The target was a bacterial DUF4258 domain-containing protein.

Target sequence: MECDTLEFSRHALMKMFTRGITVDDIRSIVNLGEIINDYPDDKPLPSALLLGFIDNKPLHVVLARDIQKKHCIIVTAYVPDIALWQADFKTRKQ

Starting minibinder sequence: QDEVEREMDYLDQILEQKLGPADPEYLLDQLKEKKASPDVRRRKLEVMKLYVQGKISFKEFERRMRRVLQ

Modelled complex:
């Protein structure tokens, strides 16, 4: 994902705190992660779901992006629940 | 005064439509925020500003946030 700058919503910061997810984890996934869902028509900004791995643990990161400025806003981040995601962590169950 | 606070409020506003679908805890988190005392909300915001400005490490952010939320 091409992000020249990164901002964190208040919600994202709180979830990162409660879920033990660091800014360095987020940067790693933004830089090296896989886009597993892309929502180019989302308002007010296009958004995406990213998958990455920190110490072999899967993390999902949801971000919105101002494509012209390459400015990325972290919406939330979480460890994908194995009850809801297939073993690849890319495909929802059901 | 507080450009960081205004920016954080703006980000929350523009992302509101995404937060519910993206994170099922969002609604519960909003209810908890409304119930928090003004002092707790202010102290949470102060810790978040320091972290976003790079003035404290993430580890220090965790320590201070735990104290606010006790």
């Amino acid at each position: 994902m091409e992000c020249d700058t990164l901002e964190f919503s208040r919600h994202a910061l709180m979830k990162m705190f409660t879920r033990g997810i660091t800014v360095d984890d987020i940067r790693s996934i933004v830089n090296l992660g896989e886009i597993i869902n892309d929502y180019p028509d989302d308002k007010p900004l296009p958004s995406a779901l990213l998958l990455g791995f920190i110490d072999n643990k899967p993390l999902h990161v949801v971000l919105a992006r101002d494509i012209q400025k390459k400015h990325c806003i972290i919406v939330t981040a979480y460890v994908p629940d194995i009850a809801l995601w297939q073993a690849d962590f890319k495909t929802r169950k059901q | 005064q507080d450009e960081v606070e205004r920016e954080m409020d703006y980000l929350d506003q523009i992302l509101e439509q995404k937060l519910g679908p993206a994170d099922p805890e969002y609604l519960l988190d909003q209810l908890k925020e409304k119930k928090a005392s003004p002092d707790v909300r202010r102290r949470k915001l102060e810790v978040m500003k320091l972290y976003v400005q790079g003035k404290i490490s993430f580890k220090e952010f965790e320590r201070r946030m735990r104290r606010v939320l006790q």

All structures and binding outcomes were predicted from modeled complexes rather than measured.

Predicted binding deteriorated after Asp23Phe, relative to the starting design, which served as the first reference. The mutation replaced an acidic side chain in a binder loop with an aromatic one. Neither binder could be placed reliably on the target, so contacts could not explain the loss.

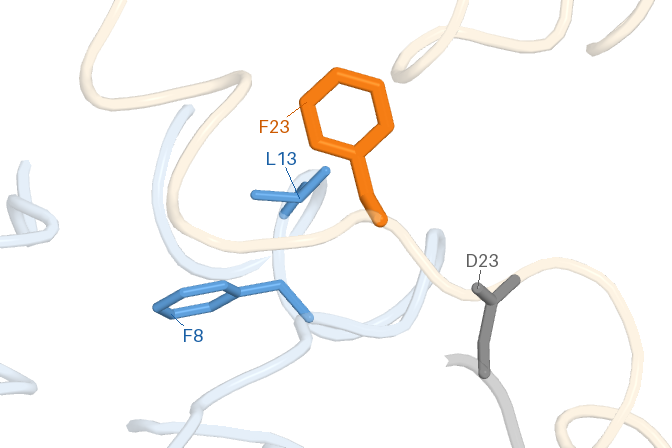
Asp23Phe near target Phe8 and Leu13, with the earlier binder overlaid on the new pose (old side chain gray, new orange, target residues blue). Here and below, any dashes link polar atoms that lie close in one sampled model; the text goes by what most predictions agree on, which may be fewer bonds.

The Met8Tyr variant had a predicted affinity similar to that of the reference. Exchanging a flexible side chain in helix 1 for an aromatic ring left the binding mode unresolved, and the mutation was not kept.

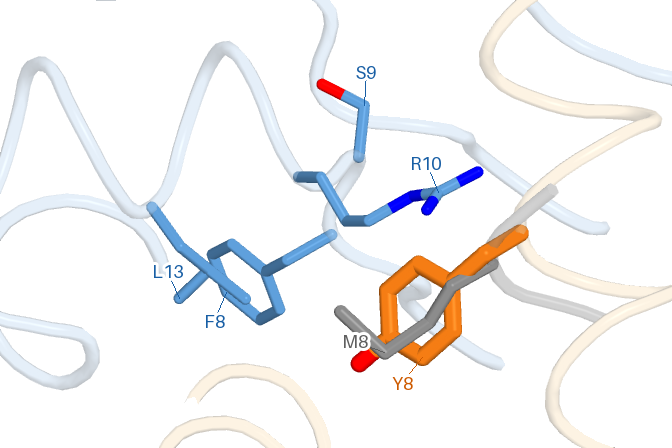
Met8Tyr with target Phe8, Ser9, Arg10 and Leu13.

For modeled binding, Tyr26Gln was detrimental. It put a smaller polar amide in place of a ring in helix 2, but the placement remained too uncertain to identify any lost contact.

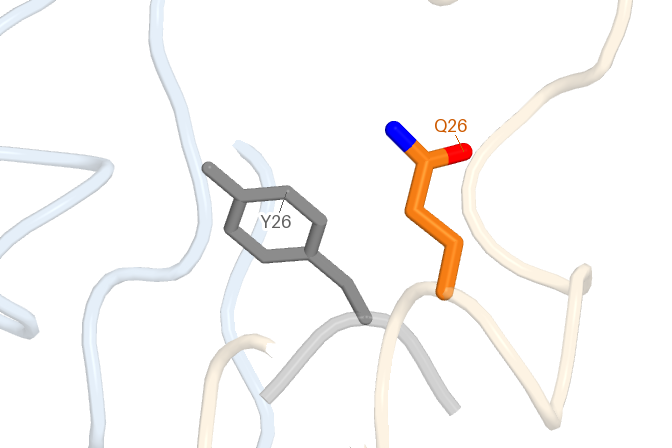
Tyr26Gln, with the earlier binder overlaid on the new pose and no target residue close enough to draw.

When the binder carried Glu25Tyr, its computed affinity fell. Helix 2 lost a negative charge, although without a dependable complex the result could not be traced to that change.

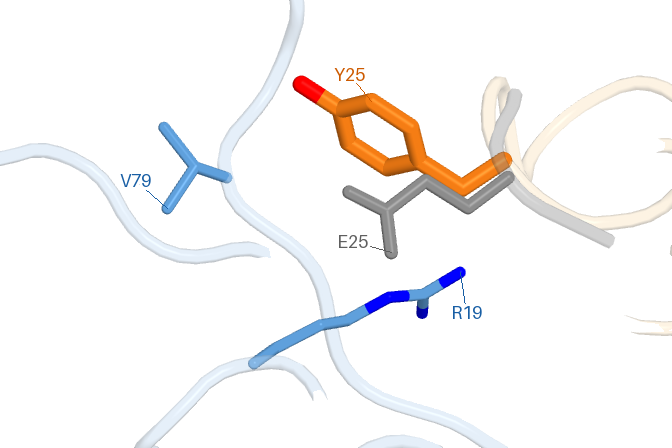
Glu25Tyr near target Arg19 and Val79, with the earlier binder overlaid on the new pose.

Predicted binding also weakened after Asp12Trp. A small acid in helix 1 became a bulky aromatic residue, and the docking was again too uncertain to interpret.

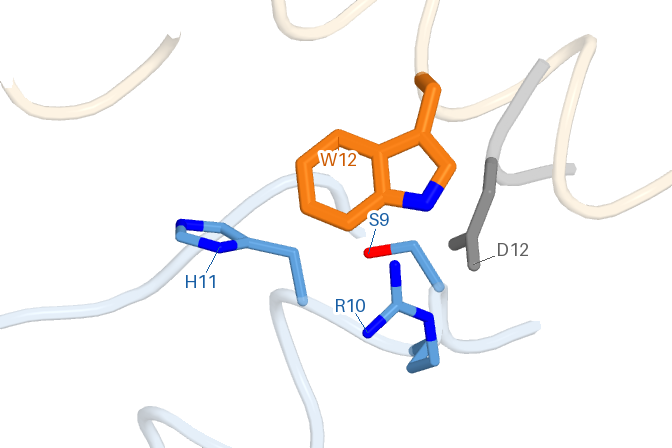
Asp12Trp with target Ser9, Arg10 and His11.

The Leu69Gly variant had lower computed affinity than the reference, still the starting design. Glycine removed a hydrophobic side chain and may have loosened the end of helix 4, but no reliable contacts were available to support an explanation.

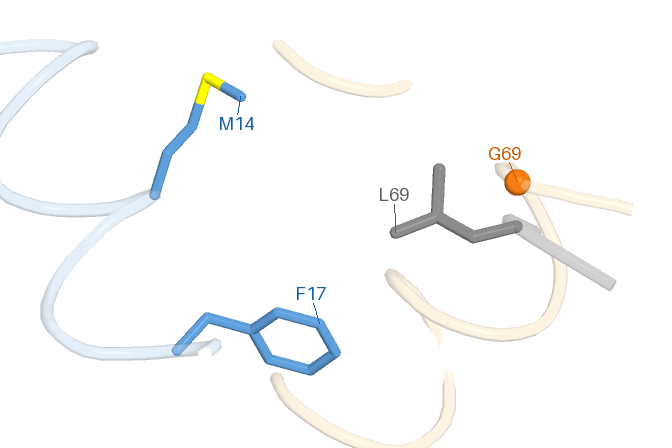
Leu69Gly with target Met14 and Phe17.

In terms of predicted binding, Leu15Ala was highly beneficial, and this variant became the reference. The previously unplaced binder now adopted a defined position, with Ala15 in helix 1 just grazing target Ser9 and Val75. This suggested that leucine had been too large for the space, whereas a methyl group let the helix settle against the target.

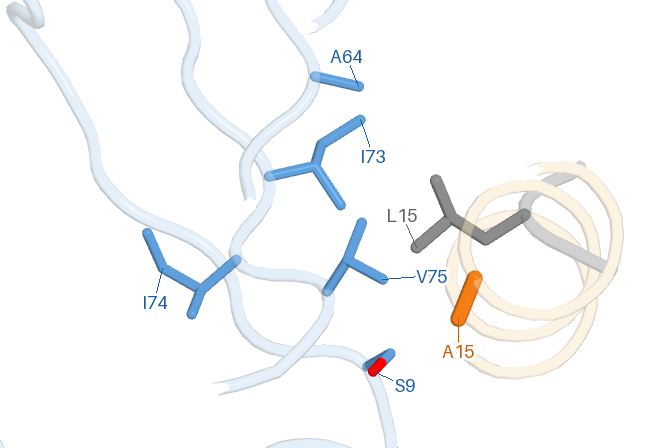
Leu15Ala with target Ser9, Ala64, Ile73 and Val75.

With Glu7Met added, the expected affinity rose, and the mutation was carried forward. Binder Glu7 in helix 1 had lain close to the target's own Glu7, while methionine made no persistent contact. The gain therefore probably came from relieving repulsion between two negative charges.

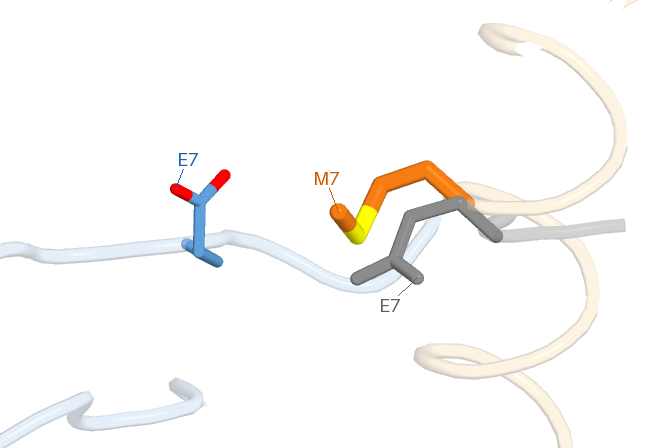
Binder mutation Glu7Met beside target Glu7.

Modeled binding deteriorated sharply after Met65Ser. In helix 4, methionine had rested against target Met14 and Phe17, but serine reached only Phe17. Elsewhere, binder Leu11 lost target Ser9, binder Ala22 met target Val62, and binder Asp23 gained a hydrogen bond to target His11 and a salt bridge to target Arg19. These additions apparently could not make up for poorer coverage of a hydrophobic patch.

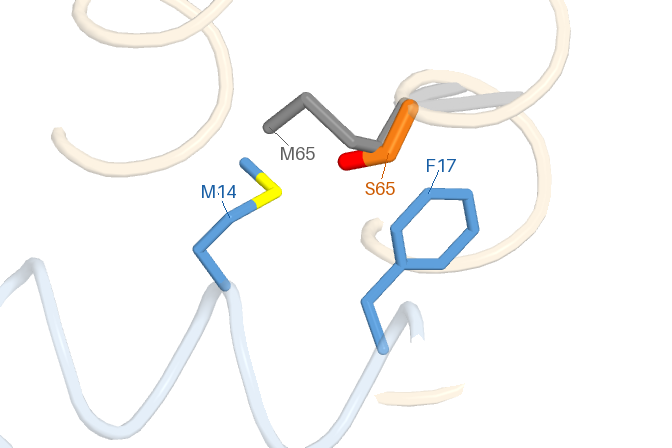
Met65Ser with target Met14 and Phe17.

The Tyr10Arg+Leu19Tyr+Glu62Ala variant had far lower predicted affinity than the reference. In helix 1, position 10 lost its light contact with target Leu45 and Ile73, and position 19 left target His11, Val75 and Thr76 for Val62. Position 62 in helix 4 stayed against target Phe17.

Binder Ile14 also lost target Leu45 and Ile73, and binder Lys44 lost target Met14. Binder Asp12 gained a hydrogen bond to the backbone of target His11, while binder Leu45 and Met48 met target Arg10 and Leu13, respectively. The pattern suggested a shifted interface, for which no single mutation could be held responsible.

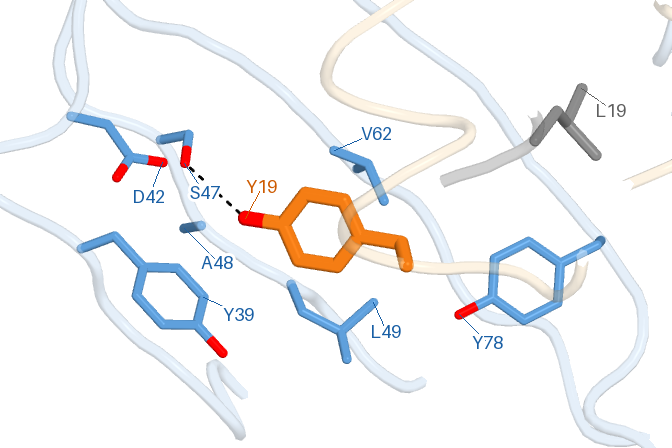
Leu19Tyr near target Tyr39, Leu49, Val62 and Tyr78, with the earlier binder overlaid on the new pose.

For computed binding, Asp9Tyr+Met65Trp+Leu69Ile was strongly detrimental. In the reference, binder Asp9 in helix 1 formed a salt bridge with target Arg10, binder Met65 covered target Met14 and Phe17, and binder Leu69 lay against that same Phe17. The variant no longer had a well-defined binding mode. Loss of the charge pair and crowding by tryptophan were both plausible causes, but the three mutations could not be separated.

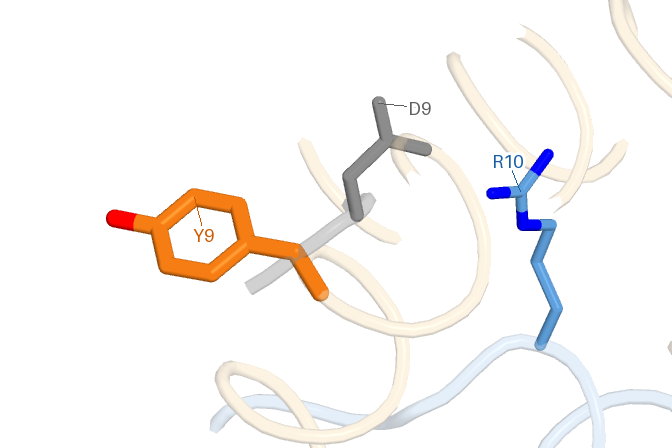
Asp9Tyr beside target Arg10, with the variant overlaid on the earlier design's pose.

When the binder carried Leu69Glu, its predicted affinity fell. Both side chains lay against target Phe17, so no contact partner was lost. A carboxylate probably suited this aromatic surface less well than leucine, a preference for nonpolar bulk that also fitted the earlier Leu69Gly result.

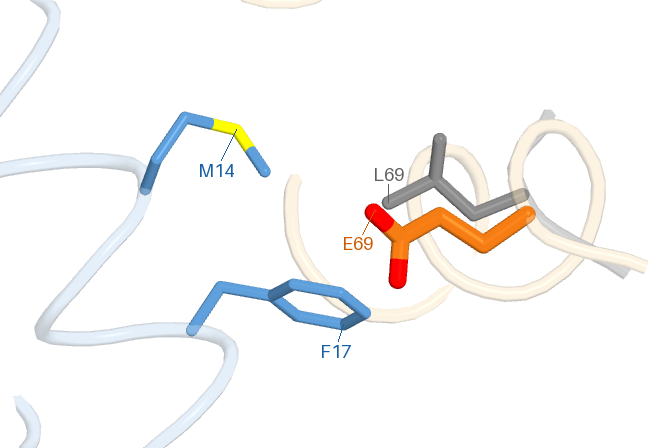
Leu69Glu with target Met14 and Phe17.

Modeled binding worsened greatly after Phe58Leu. From helix 4, phenylalanine had nestled against target Met16, Thr22 and Val23, and with leucine the binder could no longer be positioned reliably. Hydrophobicity alone seemed insufficient at this site, which likely needed the size or flat shape of the ring.

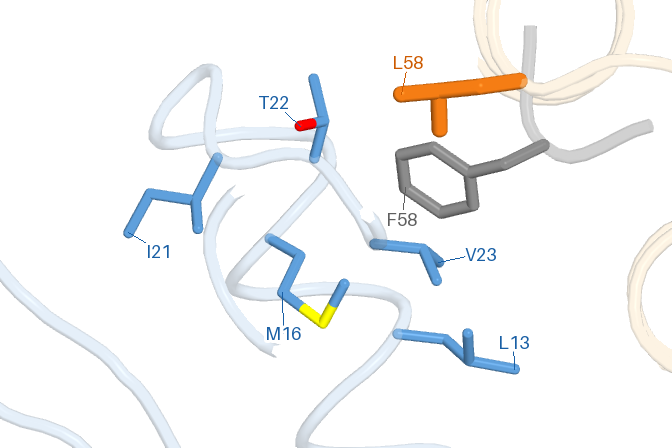
Phe58Leu near target Met16, Ile21, Thr22 and Val23, with the variant overlaid on the earlier design's pose.

The Leu19Phe variant had much lower expected affinity than the reference. Phenylalanine retained leucine's contacts with target Val75 and Thr76 but lost His11. An aromatic ring appeared to fit this site poorly, consistent with the loss of target His11 at this position in the triple variant containing Leu19Tyr.

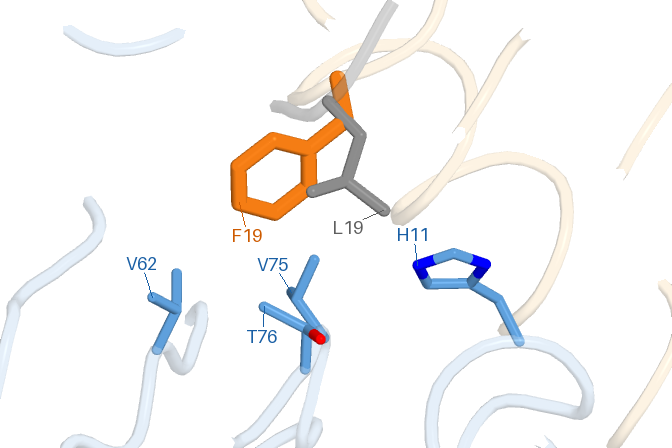
Leu19Phe with target His11, Val62, Val75 and Thr76.

As far as predicted binding went, Asp9Asn was about neutral, and it was not retained. A hydrogen bond replaced the salt bridge to target Arg10, suggesting that an uncharged polar partner could suffice. Binder Ala22, Asp23 and Leu11 showed the same contact changes as with Met65Ser, which made those changes an unlikely cause of that variant's large loss.

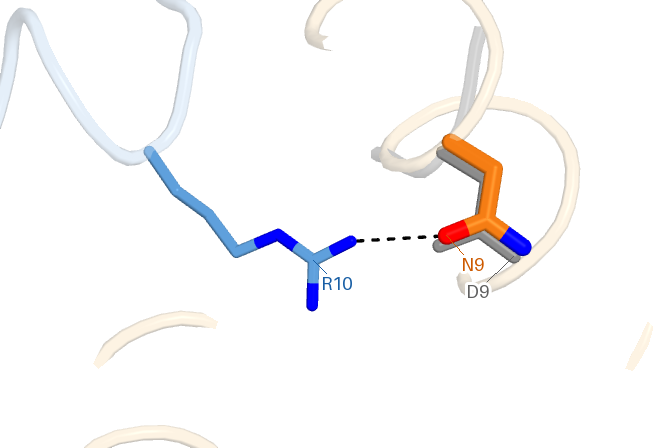
Asp9Asn beside target Arg10.

With Ile14Leu in the binder, computed affinity fell steeply. Isoleucine in helix 1 had contacted target Pro44, Leu45 and Ile73. Leucine kept only Pro44 and Ile73, and binder Gln17 also lost target Pro44. Because the two side chains are isomers, the position of the branch probably determined the fit.

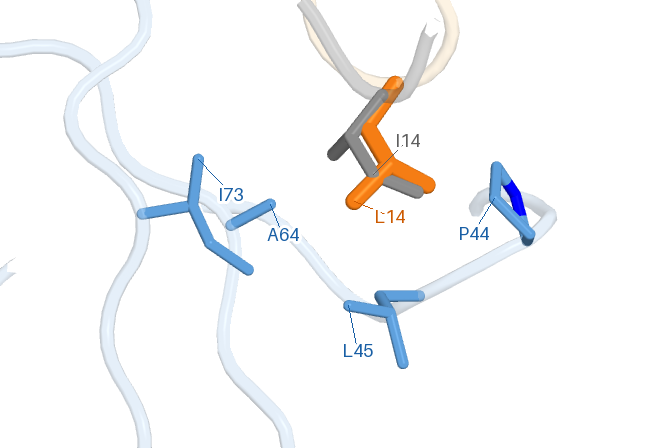
Ile14Leu with target Pro44, Leu45, Ala64 and Ile73.

Predicted binding improved after Leu11Gly+Gln13Lys+Arg66Lys, and all three mutations were kept. In helix 1, Leu11 had pressed against target Glu7, Ser9 and Ile73, whereas glycine only brushed the latter two. Position 13 had no lasting contact before or after, and position 66 in helix 4 remained against target Phe17.

Binder Met7 now reached target Glu7, and binder Met48 reached target Leu13. Binder Tyr51 traded target Leu13 for a hydrogen bond to the backbone of target Val23, while binder Phe58 lost target Met16 and Val23. Less bulk at position 11 may have let the binder reseat, although none of these mutations was tested alone.

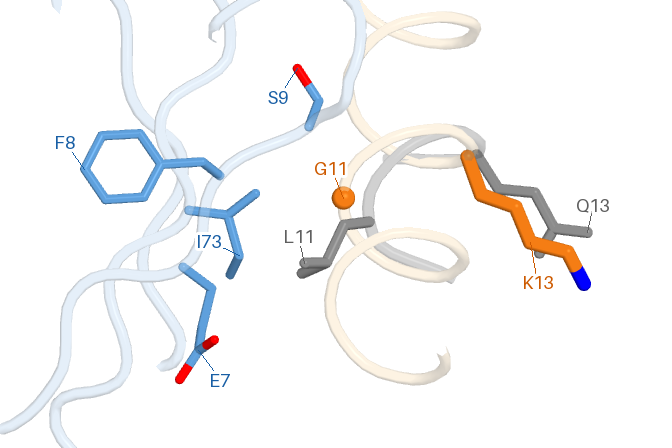
Leu11Gly+Gln13Lys with target Glu7, Phe8, Ser9 and Ile73.

This variant ranked best overall. It carried Glu7Met+Leu11Gly+Gln13Lys+Leu15Ala+Arg66Lys and was predicted to bind far better than the starting design, through a confidently modeled interface.

Final sequence: QDEVERMMDYGDKIAEQKLGPADPEYLLDQLKEKKASPDVRRRKLEVMKLYVQGKISFKEFERRMKRVLQ

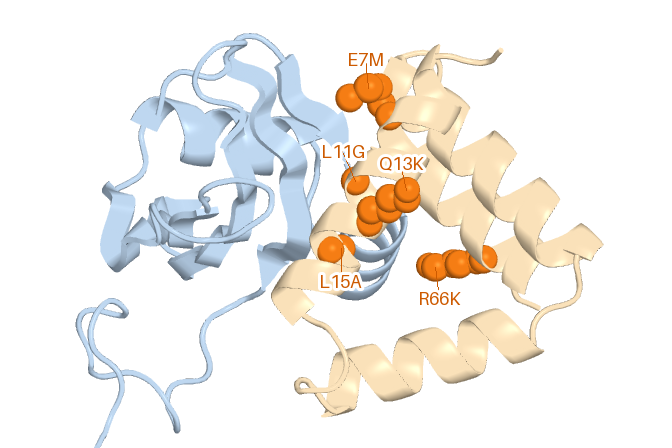
The final complex, with the target in pale blue, the binder in pale orange and side chains that differ from the start as orange spheres.

Overall, the predictions favored a closely fitted helix 1. Binder Tyr10, Ile14 and Gln17 covered the patch formed by target Pro44, Leu45 and Ile73, and binder Leu19 met target His11 and Val75. The preferred side chains were small at position 15, uncharged at 7, isoleucine at 14 and leucine at 19, with glycine at 11 supported only in combination.

The models also favored broad coverage of the target's hydrophobic helical face. Binder Met48, Tyr51 and Val52 in helix 3 together engaged target Leu13, Met14 and Val23. In helix 4, binder Phe58 lay against target Gly20, Ile21 and Thr22, while binder Phe61, Glu62, Met65, Lys66 and Leu69 surrounded target Phe17. Here the variants supported an aromatic ring at 58 and sizeable nonpolar side chains at 65 and 69.

Complementary charges completed the modeled interface. Binder Asp9 and Asp12 paired with target Arg10, binder Glu25 with target Lys15 and Arg19, binder Asp29 with target Lys15, and binder Lys18 with target Asp42, although asparagine was tolerated at 9. The predictions disfavored an acid at binder position 7, bulk at 15, a ring at 19, leucine at 14 or 58, and small or polar replacements at 65 and 69. In the starting background, they also disfavored aromatic replacements for the acids at 12, 23 and 25, and glutamine in place of Tyr26, which contacted target His11 in the final complex.